# An antibody Fv against a Cetobacterium DUF3168 protein

The binder covers a surface made of a charged N-terminal helix and the neighboring loops of a DUF3168 domain-containing protein from Cetobacterium. All structures and outcomes described here are computed, and none is measured.

Target sequence: MIKEIAKLLNESELGYLASLGYSSEKSEGIFILDTNSQGVTNTSIEDSIQILVQVNDLVMDPYLKAKEISERIISILKEETGAYQVRSRYVGANSTLQIFSINFKIGGVR

Starting Fv: VH: QVQLQESGPGLVKPSETLSLTCTVSGFSMSNFVLSWIRQPPGKGLEWIGYIDSSGNTDFHSPLKSRVTISVDTSKNQFSLKLSSVTAADTAVYYCAKAKEMRTPSGHLSAVFFYWGQGTLVTVSS VL: DIQMTQSPSSLSASVGDRVTITCRASENINGLLAWYQQKQGKAPKLLLYAASFERDGVPSRFSGSGSGTDYTLTISSLQPEDFATYFCQHHGSSPYTFGQGTKLEIK

Predicted complex (target, then binder):
């Protein structure tokens, strides 16, 4: 599930490589985490997924850049996947990084 | 739909400058990584260099002193110039587009999703 | 520059065979490796990137794995259209170096 989301984001020209798992608090990028997976029925599952958008672009306002990328990711999730309960929040800054979190659920059966 | 098409002379004399054009469509000229890649007949692929939408360039070090890559955004055209050519520069020349992606280490990643069909350039007297 | 060494240089196989092509980088490339297929007279086509991510439309019989310096492309059951030359490429930073290629021929 998260691999397919990473491929979709990497093909959408967001400016950063979408990576599986979190590599560093100081790294720019898009990081995709599978926070929970559970069976809903015999043939269906529900994944809880978090995407972190971390931007440190001193040439441009990194908060606005991170927000724009996050809004594009939300649009992609809603239009290209079965994602639901999509929530976005500004996590804050970590030193020079601006961080947004996008949390959503996705079903595995169709 | 991304399209790339190489054009230019098929024959270049030794010591002269090889000059090729890549005409493009189907992507934003404000967001690209465009590379030139060559393949000598029957041999492997060699990345020559790139230009990105910010105008940054980098080149494969053995070619760096002889190569220029440029873009004309008003014509949707990219150019390759390779000076002082020899028979070793005989190859099929491709333009290829990558999607701009920074890695967590801050480097520019280049995965070539789109390729032109290639054009053979022969260096011969 | 990061050197990419493929093996074997060529191999012969039959339709239905499982084949594995290897690529070794001269230093850790952190999974940032792409695989391309090239049929004679044609431009390369991207198969996989980031070691294991299939490009959309690539058949499921193609898979990639590896980490650090050692990477593999596996074709689980060869089809007639899979006979081609295969290249690996480091894509994490310039220079974006290619392996020398592996020619896959029909036996």
């Amino acid at each position: 599930m998260i691999k397919e989301i990473a491929k979709l984001l990497n093909e959408s020209e967001l400016g950063y490589l979408a990576s599986l798992g979190y590599s560093s608090e100081k790294s720019e990028g898009i990081f995709i985490l599978d926070t929970n997976s559970q069976g809903v029925t015999n043939t269906s599952i529900e994944d809880s997924i978090q995407i972190l958008v971390q931007v440190n672009d001193l040439v441009m306002d990194p908060y606005l850049k991170a927000k724009e990328i996050s809004e594009r990711i939300i649009s992609i999730l809603k239009e290209e996947t079965g994602a639901y309960q999509v929530r976005s929040r500004y996590v804050g800054a970590n030193s020079t990084l601006q961080i947004f979190s996008i949390n959503f659920k996705i079903g595995g059966v169709r | 739909q991304v399209q790339l098409q190489e054009s230019g002379p098929g024959l270049v004399k030794p010591s002269e400058t090889l000059s090729l054009t890549c005409t493009v469509s189907g992507f934003s000229m404000s967001n690209f990584v465009l590379s030139w890649i060559r393949q000598p007949p029957g041999k492997g692929l060699e990345w020559i260099g790139y230009i990105d939408s910010s105008g940054n360039t980098d080149f494969h070090s053995p070619l760096k002193s002889r190569v220029t890559i440029s873009v004309d955004t008003s014509k949707n055209q990219f150019s390759l110039k390779l000076s002082s050519v020899t028979a070793a520069d005989t190859a099929v020349y491709y333009c290829a587009k990558a999607k701009e992606m920074r890695t967590p280490s801050g480097h520019l990643s280049a995965v070539f999703f789109y390729w032109g069909q290639g054009t053979l350039v022969t260096v011969s007297s | 520059d990061i050197q990419m060494t493929q093996s074997p240089s060529s191999l012969s196989a039959s339709v239905g065979d499982r084949v594995t092509i290897t690529c070794r980088a001269s230093e850790n490339i952190n999974g940032l490796l792409a695989w391309y297929q090239q049929k004679q007279g044609k431009a390369p086509k991207l198969l996989l990137y980031a070691a294991s991510f299939e490009r959309d439309g690539v058949p499921s019989r193609f898979s990639g794995s590896g980490s650090g310096t050692d990477y593999t492309l596996t074709i689980s059951s060869l089809q007639p259209e899979d006979f081609a030359t295969y290249f690996c490429q480091h894509h994490g930073s310039s220079p974006y170096t290619f392996g020398q290629g592996t020619k896959l021929e029909i036996k």

The prefixes H: and L: mark the binder's heavy and light chains, each numbered sequentially rather than by an antibody scheme. Residues without a prefix belong to the target.

Initially, CDR-H3 lies across the target from Asn10 to Leu17, while CDR-L2 faces Lys3, Ala6 and Lys7 on the helix. Each trial is compared with the parent sequence, meaning the best design so far.

## Trial 1

With H:p.Met101Leu, H:p.Thr103Asn, L:p.Tyr49Glu and L:p.Glu54Asp, computed binding goes down sharply. No reliable pose emerges. In the parent, H:Met101 rests on Asn10, Tyr16 and Leu17, framework residue L:Tyr49 rests on Asn10, and L:Glu54 forms salt bridges with Lys3 and Lys7. Disturbing all three may be too much, but the responsibility cannot be divided.

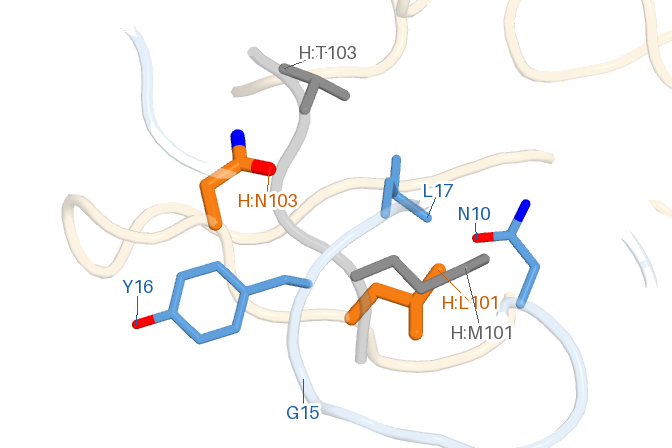
H:p.Met101Leu and H:p.Thr103Asn near Asn10, Tyr16 and Leu17, with old side chains gray, new ones orange and target residues blue. These views use one predicted model apiece and draw its polar contacts as dashes; some don't hold up in repeat predictions, and the text doesn't count them.

## Trial 2

H:p.Lys99Phe with H:p.His107Tyr leaves computed binding essentially unchanged, and the parent stays. The phenylalanine lies against Glu11 and Glu13 as the lysine does, but cannot hydrogen-bond to the Glu11 backbone. A new backbone hydrogen bond between H:Glu100 and Gly15 may compensate. Neither residue at H:107 makes a lasting contact.

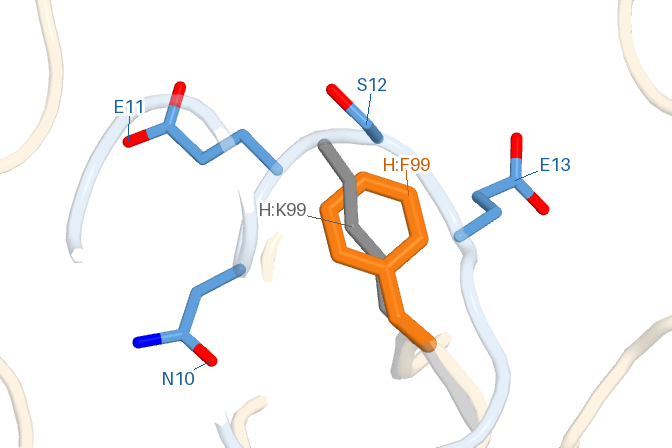
H:p.Lys99Phe beside Glu11 and Glu13.

## Trial 3

The combination of H:p.Lys99Phe, H:p.Met101Phe, H:p.Arg102Lys and H:p.Leu108Arg outperforms the parent in silico and replaces it. H:Phe101 covers the same residues as the methionine, and L:Ala50 now meets Leu17. H:Lys102 keeps the backbone hydrogen bond to Gly15 and loses the one to Leu17, while gaining a salt bridge with Glu28 and a hydrogen bond to the Asn56 backbone.

These polar links plausibly help, though no mutation is tested alone. H:Phe99 again lies on Glu11 and Glu13, and H:Arg108 has no stable target contact.

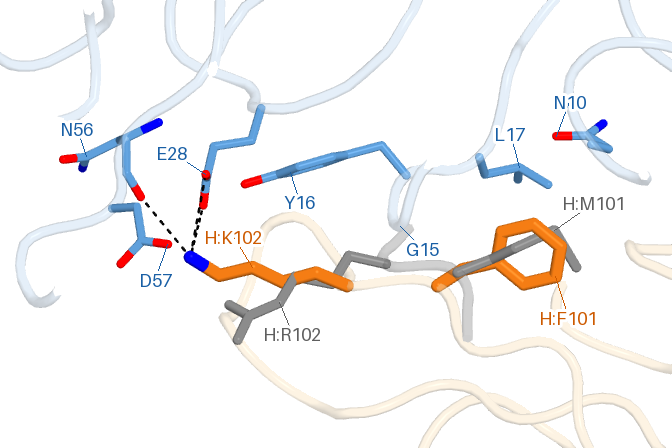
H:p.Arg102Lys and H:p.Met101Phe among Asn10, Tyr16, Leu17, Glu28 and Asn56.

## Trial 4

Together, H:p.Phe112Val and L:p.Arg55Lys are predicted to strengthen binding, and both are carried forward. The contacts do not explain why. H:112 engages the target in neither form, L:55 only grazes Glu11 before and after, and the backbone hydrogen bond between L:Ser52 and Lys3 disappears.

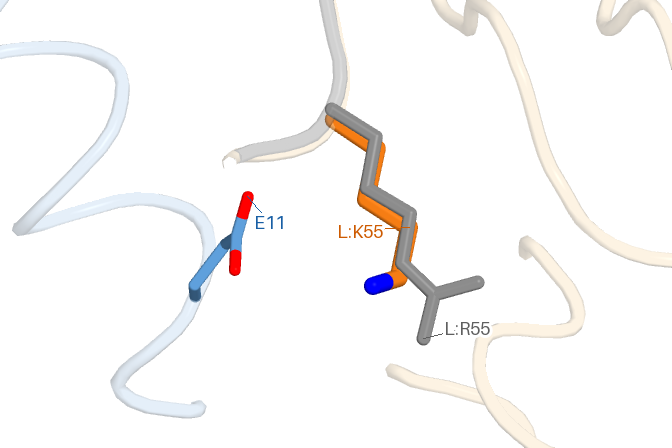
L:p.Arg55Lys near Glu11.

## Trial 5

The variant carrying H:p.Pro104Arg and L:p.Tyr49Asp underperforms badly in silico. Its position on the target is uncertain. The parent's L:Tyr49 lies against Asn10 and Leu17, and a short, charged aspartate is probably a poor substitute beside a leucine. H:Pro104 only brushes Ser27 and Glu28, but its ring may restrain CDR-H3.

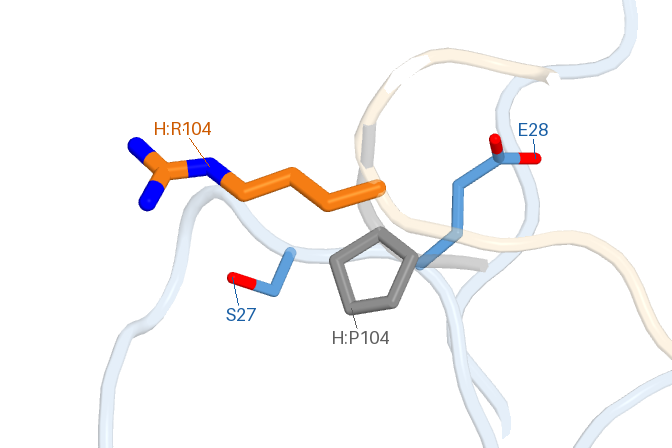
H:p.Pro104Arg near Ser27 and Glu28, with the variant superimposed on the parent's pose.

## Trial 6

Pairing L:p.Tyr49Met with L:p.Phe53Trp is predicted to weaken binding. The methionine retains Asn10 but loses Leu17. The tryptophan spreads over Lys3, Ala6, Lys7 and Leu20, whereas this parent's phenylalanine rests on Ser19. Broader coverage of the helix may not repay the loss of the tyrosine.

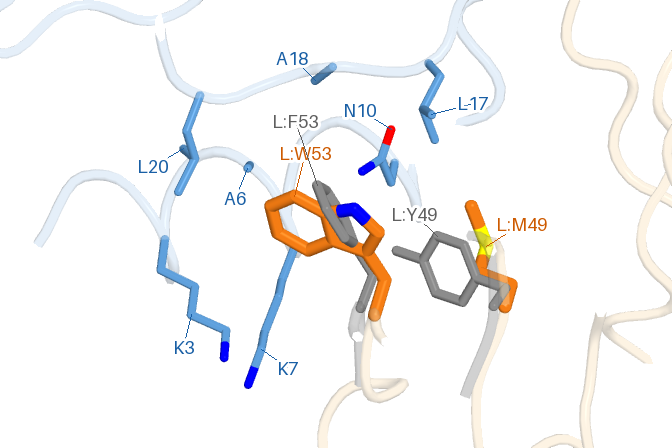
L:p.Phe53Trp and L:p.Tyr49Met with Lys3, Ala6, Lys7, Asn10, Leu17 and Leu20.

## Trial 7

After H:p.Phe101Ile and H:p.Thr103Gln, computed binding goes down steeply. The model finds no dependable pose. Isoleucine branches close to the backbone and may be unable to span Asn10, Tyr16 and Leu17 as the flat ring does. H:Thr103 hardly reaches Glu28, though its replacement could still disturb the loop.

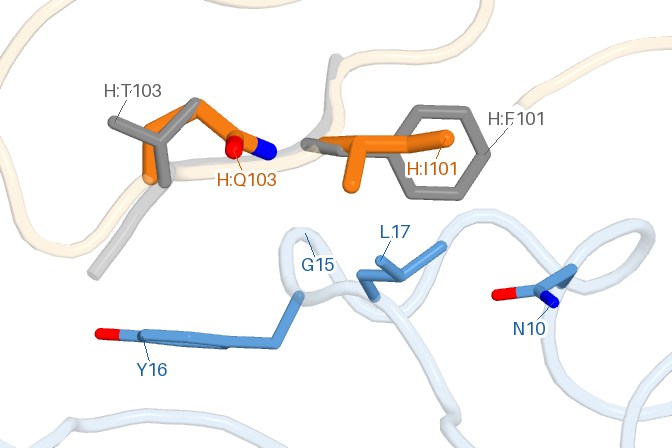
H:p.Phe101Ile and H:p.Thr103Gln near Asn10, Tyr16 and Leu17.

## Trial 8

A design with H:p.Phe101Trp and H:p.Pro104Asn underperforms in silico. Yet the tryptophan keeps the phenylalanine's contacts, adds Gly15 and hydrogen-bonds to the Asn10 backbone, while L:Phe53 gains Lys7. H:Asn104 remains as peripheral as the proline. The cost is not evident in the contacts and might come from indole bulk or a looser loop.

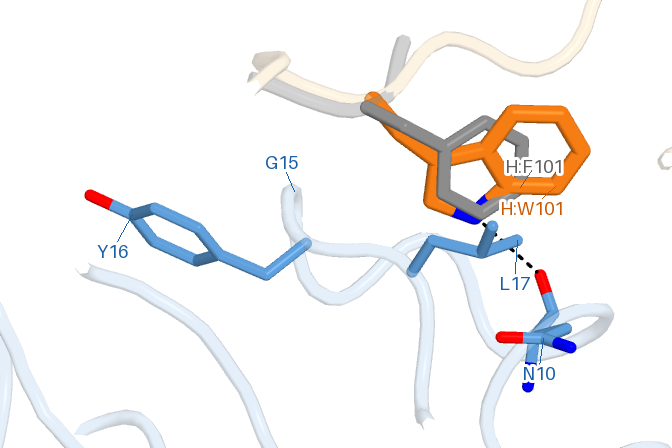
H:p.Phe101Trp against Asn10, Gly15, Tyr16 and Leu17.

## Trial 9

Combining H:p.Phe101Trp, H:p.Thr103Gln, H:p.Pro104Lys and L:p.Ala50Ser is predicted to weaken binding greatly. No trustworthy pose remains. Since tryptophan permits one in trial 8, the other mutations probably contribute: two alter the CDR-H3 stretch near Glu28, and serine adds polarity where L:Ala50 meets Leu17.

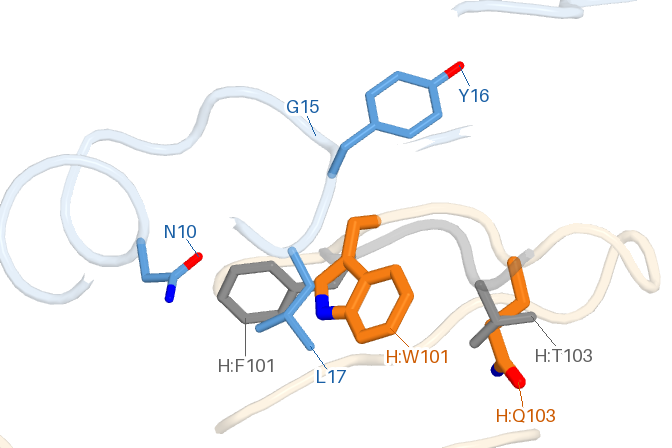
H:p.Phe101Trp and H:p.Thr103Gln near Asn10, Tyr16 and Leu17, overlaid on the parent's pose.

## Trial 10

With H:p.Ala110Ser, H:p.Phe113His, L:p.Gly92Tyr and L:p.Pro95Arg, computed binding goes down. Only H:113 contacts the target consistently in the parent: its phenylalanine lies against Glu11, which the smaller, more polar histidine scarcely reaches. That loss may outweigh new packing of L:Glu54 on Lys7. The other mutations, two of them in CDR-L3, could act through loop shape.

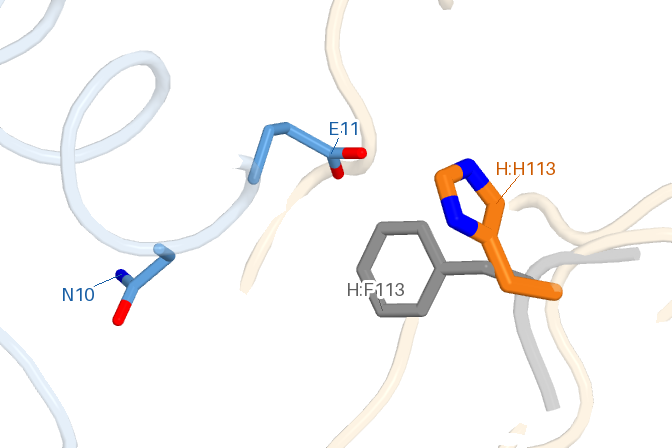
H:p.Phe113His beside Asn10 and Glu11.

## Trial 11

The set H:p.Phe101Tyr, H:p.Lys102Arg, L:p.Tyr49Gln and L:p.Asp56Glu underperforms by a wide margin in silico. With no credible pose, the new contacts are unknown. The mutations put at risk the links from H:Lys102 to Glu28 and Asn56, both rings on Asn10 and Leu17, and a backbone hydrogen bond between L:Asp56 and Glu11. No single cause can be assigned.

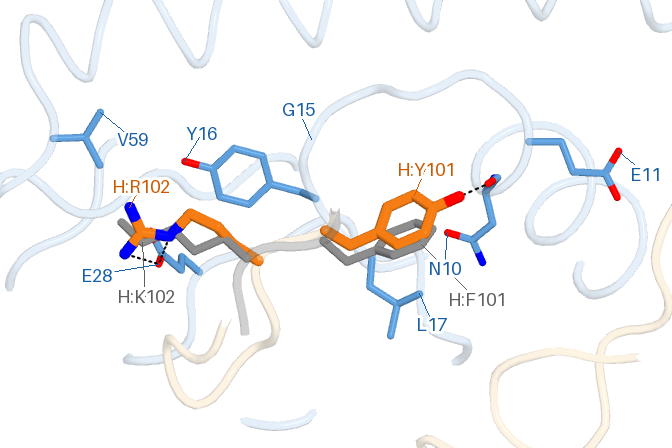
H:p.Lys102Arg and H:p.Phe101Tyr near Asn10, Tyr16, Leu17 and Glu28.

## Trial 12

Introducing H:p.Phe99Tyr and H:p.Phe101Tyr is predicted to strengthen binding, making this the new parent. H:Tyr99 preserves the packing on Glu11 and Glu13. H:Tyr101 keeps Asn10, Tyr16 and Leu17, adds Gly15 and hydrogen-bonds to the Asn10 backbone. L:Ser52 also regains its bond to Lys3, and L:Phe53 settles on Ala6 and Lys7.

Tyrosine may suit H:101 because it offers a hydrogen-bond donor with less bulk than tryptophan. Its presence in trial 11 shows that a useful residue can be hidden by accompanying mutations.

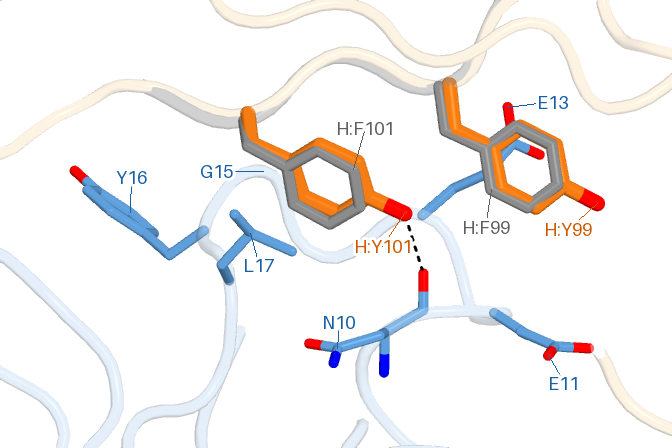
H:p.Phe101Tyr and H:p.Phe99Tyr along Asn10, Glu11, Glu13, Gly15, Tyr16 and Leu17.

## Trial 13

Under H:p.Glu100Leu, H:p.Phe113Leu, L:p.Tyr49Arg and L:p.Phe53Leu, computed binding goes down markedly. The binder cannot be placed with confidence. H:Glu100 only skims Gly15, so the likelier cause is the removal of three rings that together cover Ala6, Lys7, Asn10, Glu11 and Leu17.

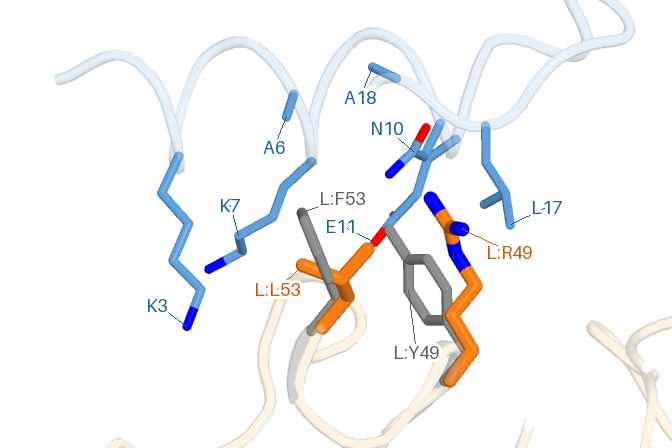
L:p.Phe53Leu and L:p.Tyr49Arg near Ala6, Lys7, Asn10 and Leu17, modelled onto the parent's pose.

## Trial 14

H:p.Glu100Gln plus H:p.Tyr101Phe is predicted to weaken binding substantially. H:100 remains marginal to Gly15, while H:101 loses both its Gly15 packing and its hydrogen bond to Asn10. This points to the tyrosine hydroxyl, although neutralizing the glutamate may also matter.

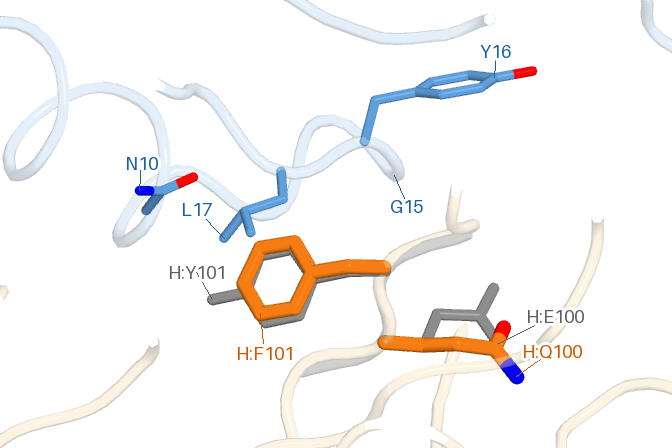
H:p.Tyr101Phe and H:p.Glu100Gln near Asn10, Gly15, Tyr16 and Leu17.

## Trial 15

The variant with H:p.Tyr99Asn, H:p.Tyr101Met, L:p.Phe53Thr and L:p.Glu54Leu underperforms severely in silico. H:Asn99 loses Glu11, H:Met101 keeps only its packing on Asn10 and Leu17, and L:Thr53 lets go of the helix. L:Leu54 exchanges the salt bridges to Lys3 and Lys7 for a backbone hydrogen bond to Lys7.

The pose shifts, and further links to Lys3 and Asn56 vanish. New contacts from H:Lys102 to Leu17 and from H:Pro104 to Phe31 apparently cannot make up the difference.

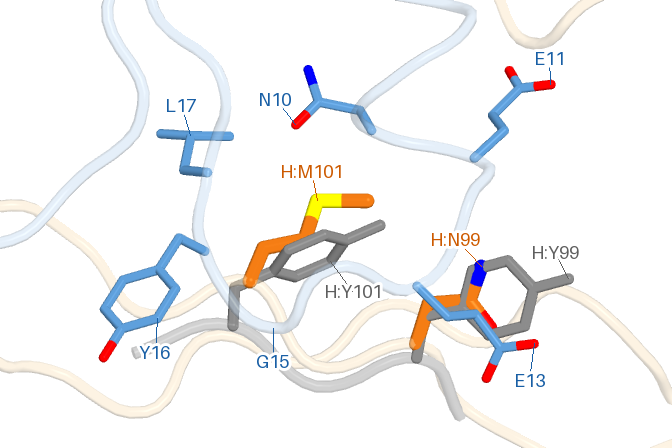
H:p.Tyr101Met and H:p.Tyr99Asn near Asn10, Glu11, Glu13, Tyr16 and Leu17.

## Trial 16

When H:p.Tyr101Phe accompanies H:p.His107Tyr, computed binding goes down a long way. The Asn10 hydrogen bond and Gly15 packing disappear again, as does the bond from H:Lys102 to Asn56. H:107 still has no lasting target contact, and the same mutation belongs to the neutral pair in trial 2. The missing hydroxyl at H:101 is therefore the likelier cause.

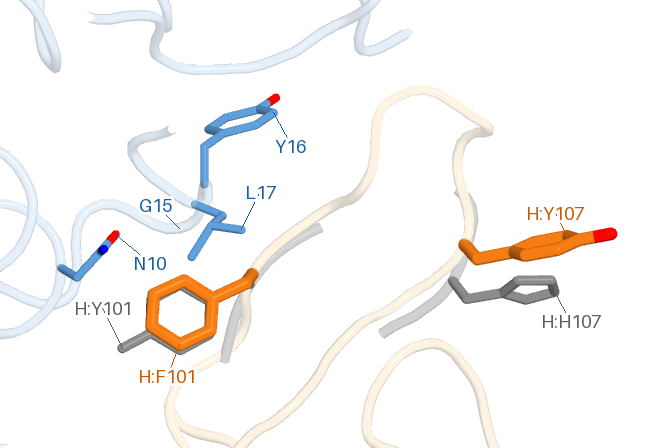
H:p.Tyr101Phe and H:p.His107Tyr, shown with Asn10, Gly15, Tyr16 and Leu17.

## Trial 17

Together, H:p.Glu100Leu, L:p.Leu32Asp, L:p.Ser52Leu and L:p.Phe53Met are predicted to weaken binding. L:Met53 maintains the packing on Ala6 and Lys7, and H:100 still only grazes Gly15. However, L:Leu52 loses the backbone hydrogen bond to Lys3, L:Asp32 in CDR-L1 gives up a faint contact with Leu17, and H:Tyr101 slips off Gly15. These small losses may add up.

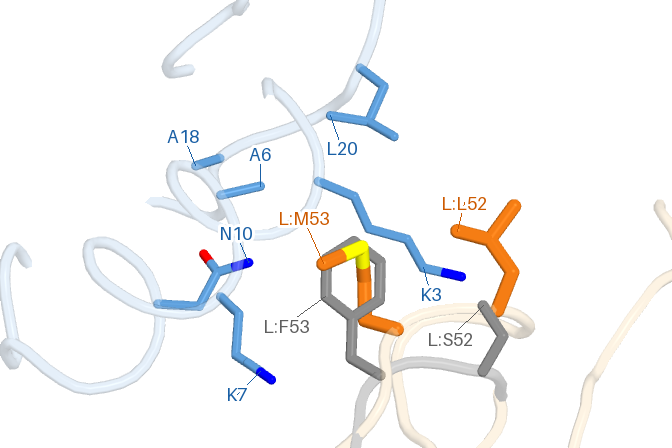
L:p.Phe53Met and L:p.Ser52Leu beside Lys3, Ala6 and Lys7.

## The resulting design

The best design comes from trial 12. It far outperforms the starting Fv in silico and has a confidently predicted interface. Relative to the start, it carries H:p.Lys99Tyr, H:p.Met101Tyr, H:p.Arg102Lys, H:p.Leu108Arg, H:p.Phe112Val and L:p.Arg55Lys.

Final Fv: VH: QVQLQESGPGLVKPSETLSLTCTVSGFSMSNFVLSWIRQPPGKGLEWIGYIDSSGNTDFHSPLKSRVTISVDTSKNQFSLKLSSVTAADTAVYYCAKAYEYKTPSGHRSAVVFYWGQGTLVTVSS VL: DIQMTQSPSSLSASVGDRVTITCRASENINGLLAWYQQKQGKAPKLLLYAASFEKDGVPSRFSGSGSGTDYTLTISSLQPEDFATYFCQHHGSSPYTFGQGTKLEIK

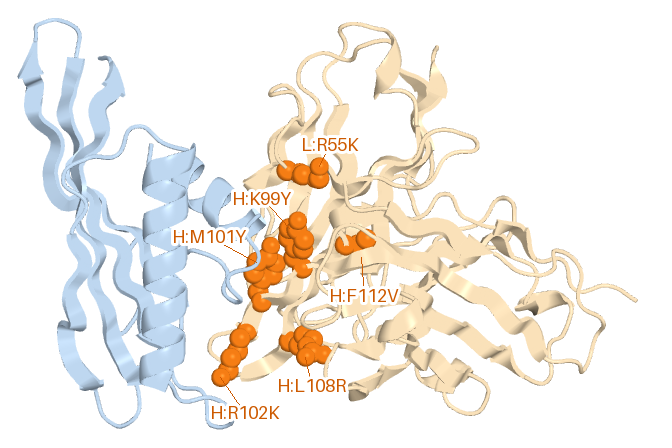
The complete final complex, with the target pale blue, the binder pale orange and side chains that differ from the start as orange spheres.

## What this target wants from a binder

The predictions favor aromatic rings along the end of the helix and the following loop. Tyrosine at H:101 has the best support, covering Asn10 and Gly15 through Leu17 while hydrogen-bonding to the Asn10 backbone. Around it, the favored arrangement places H:Tyr99 on Glu11 and Glu13, H:Phe113 on Glu11, L:Tyr49 on Asn10 and Leu17, and L:Phe53 on Ala6 and Lys7.

Complementary charges frame these rings. H:Lys97 pairs with Glu13, L:Glu54 pairs with Lys3 and Lys7, and H:Lys102 pairs with Glu28 while bonding to the backbones of Gly15 and Asn56.

The predictions discourage removing the H:101 hydroxyl, stripping rings from the interface or replacing L:Tyr49, especially with a charged or polar side chain. Every variant altering H:Glu100, H:Thr103 or H:Pro104 also underperforms in silico, despite their slight contacts. Because all mutations are tested in groups, each of these preferences remains an inference.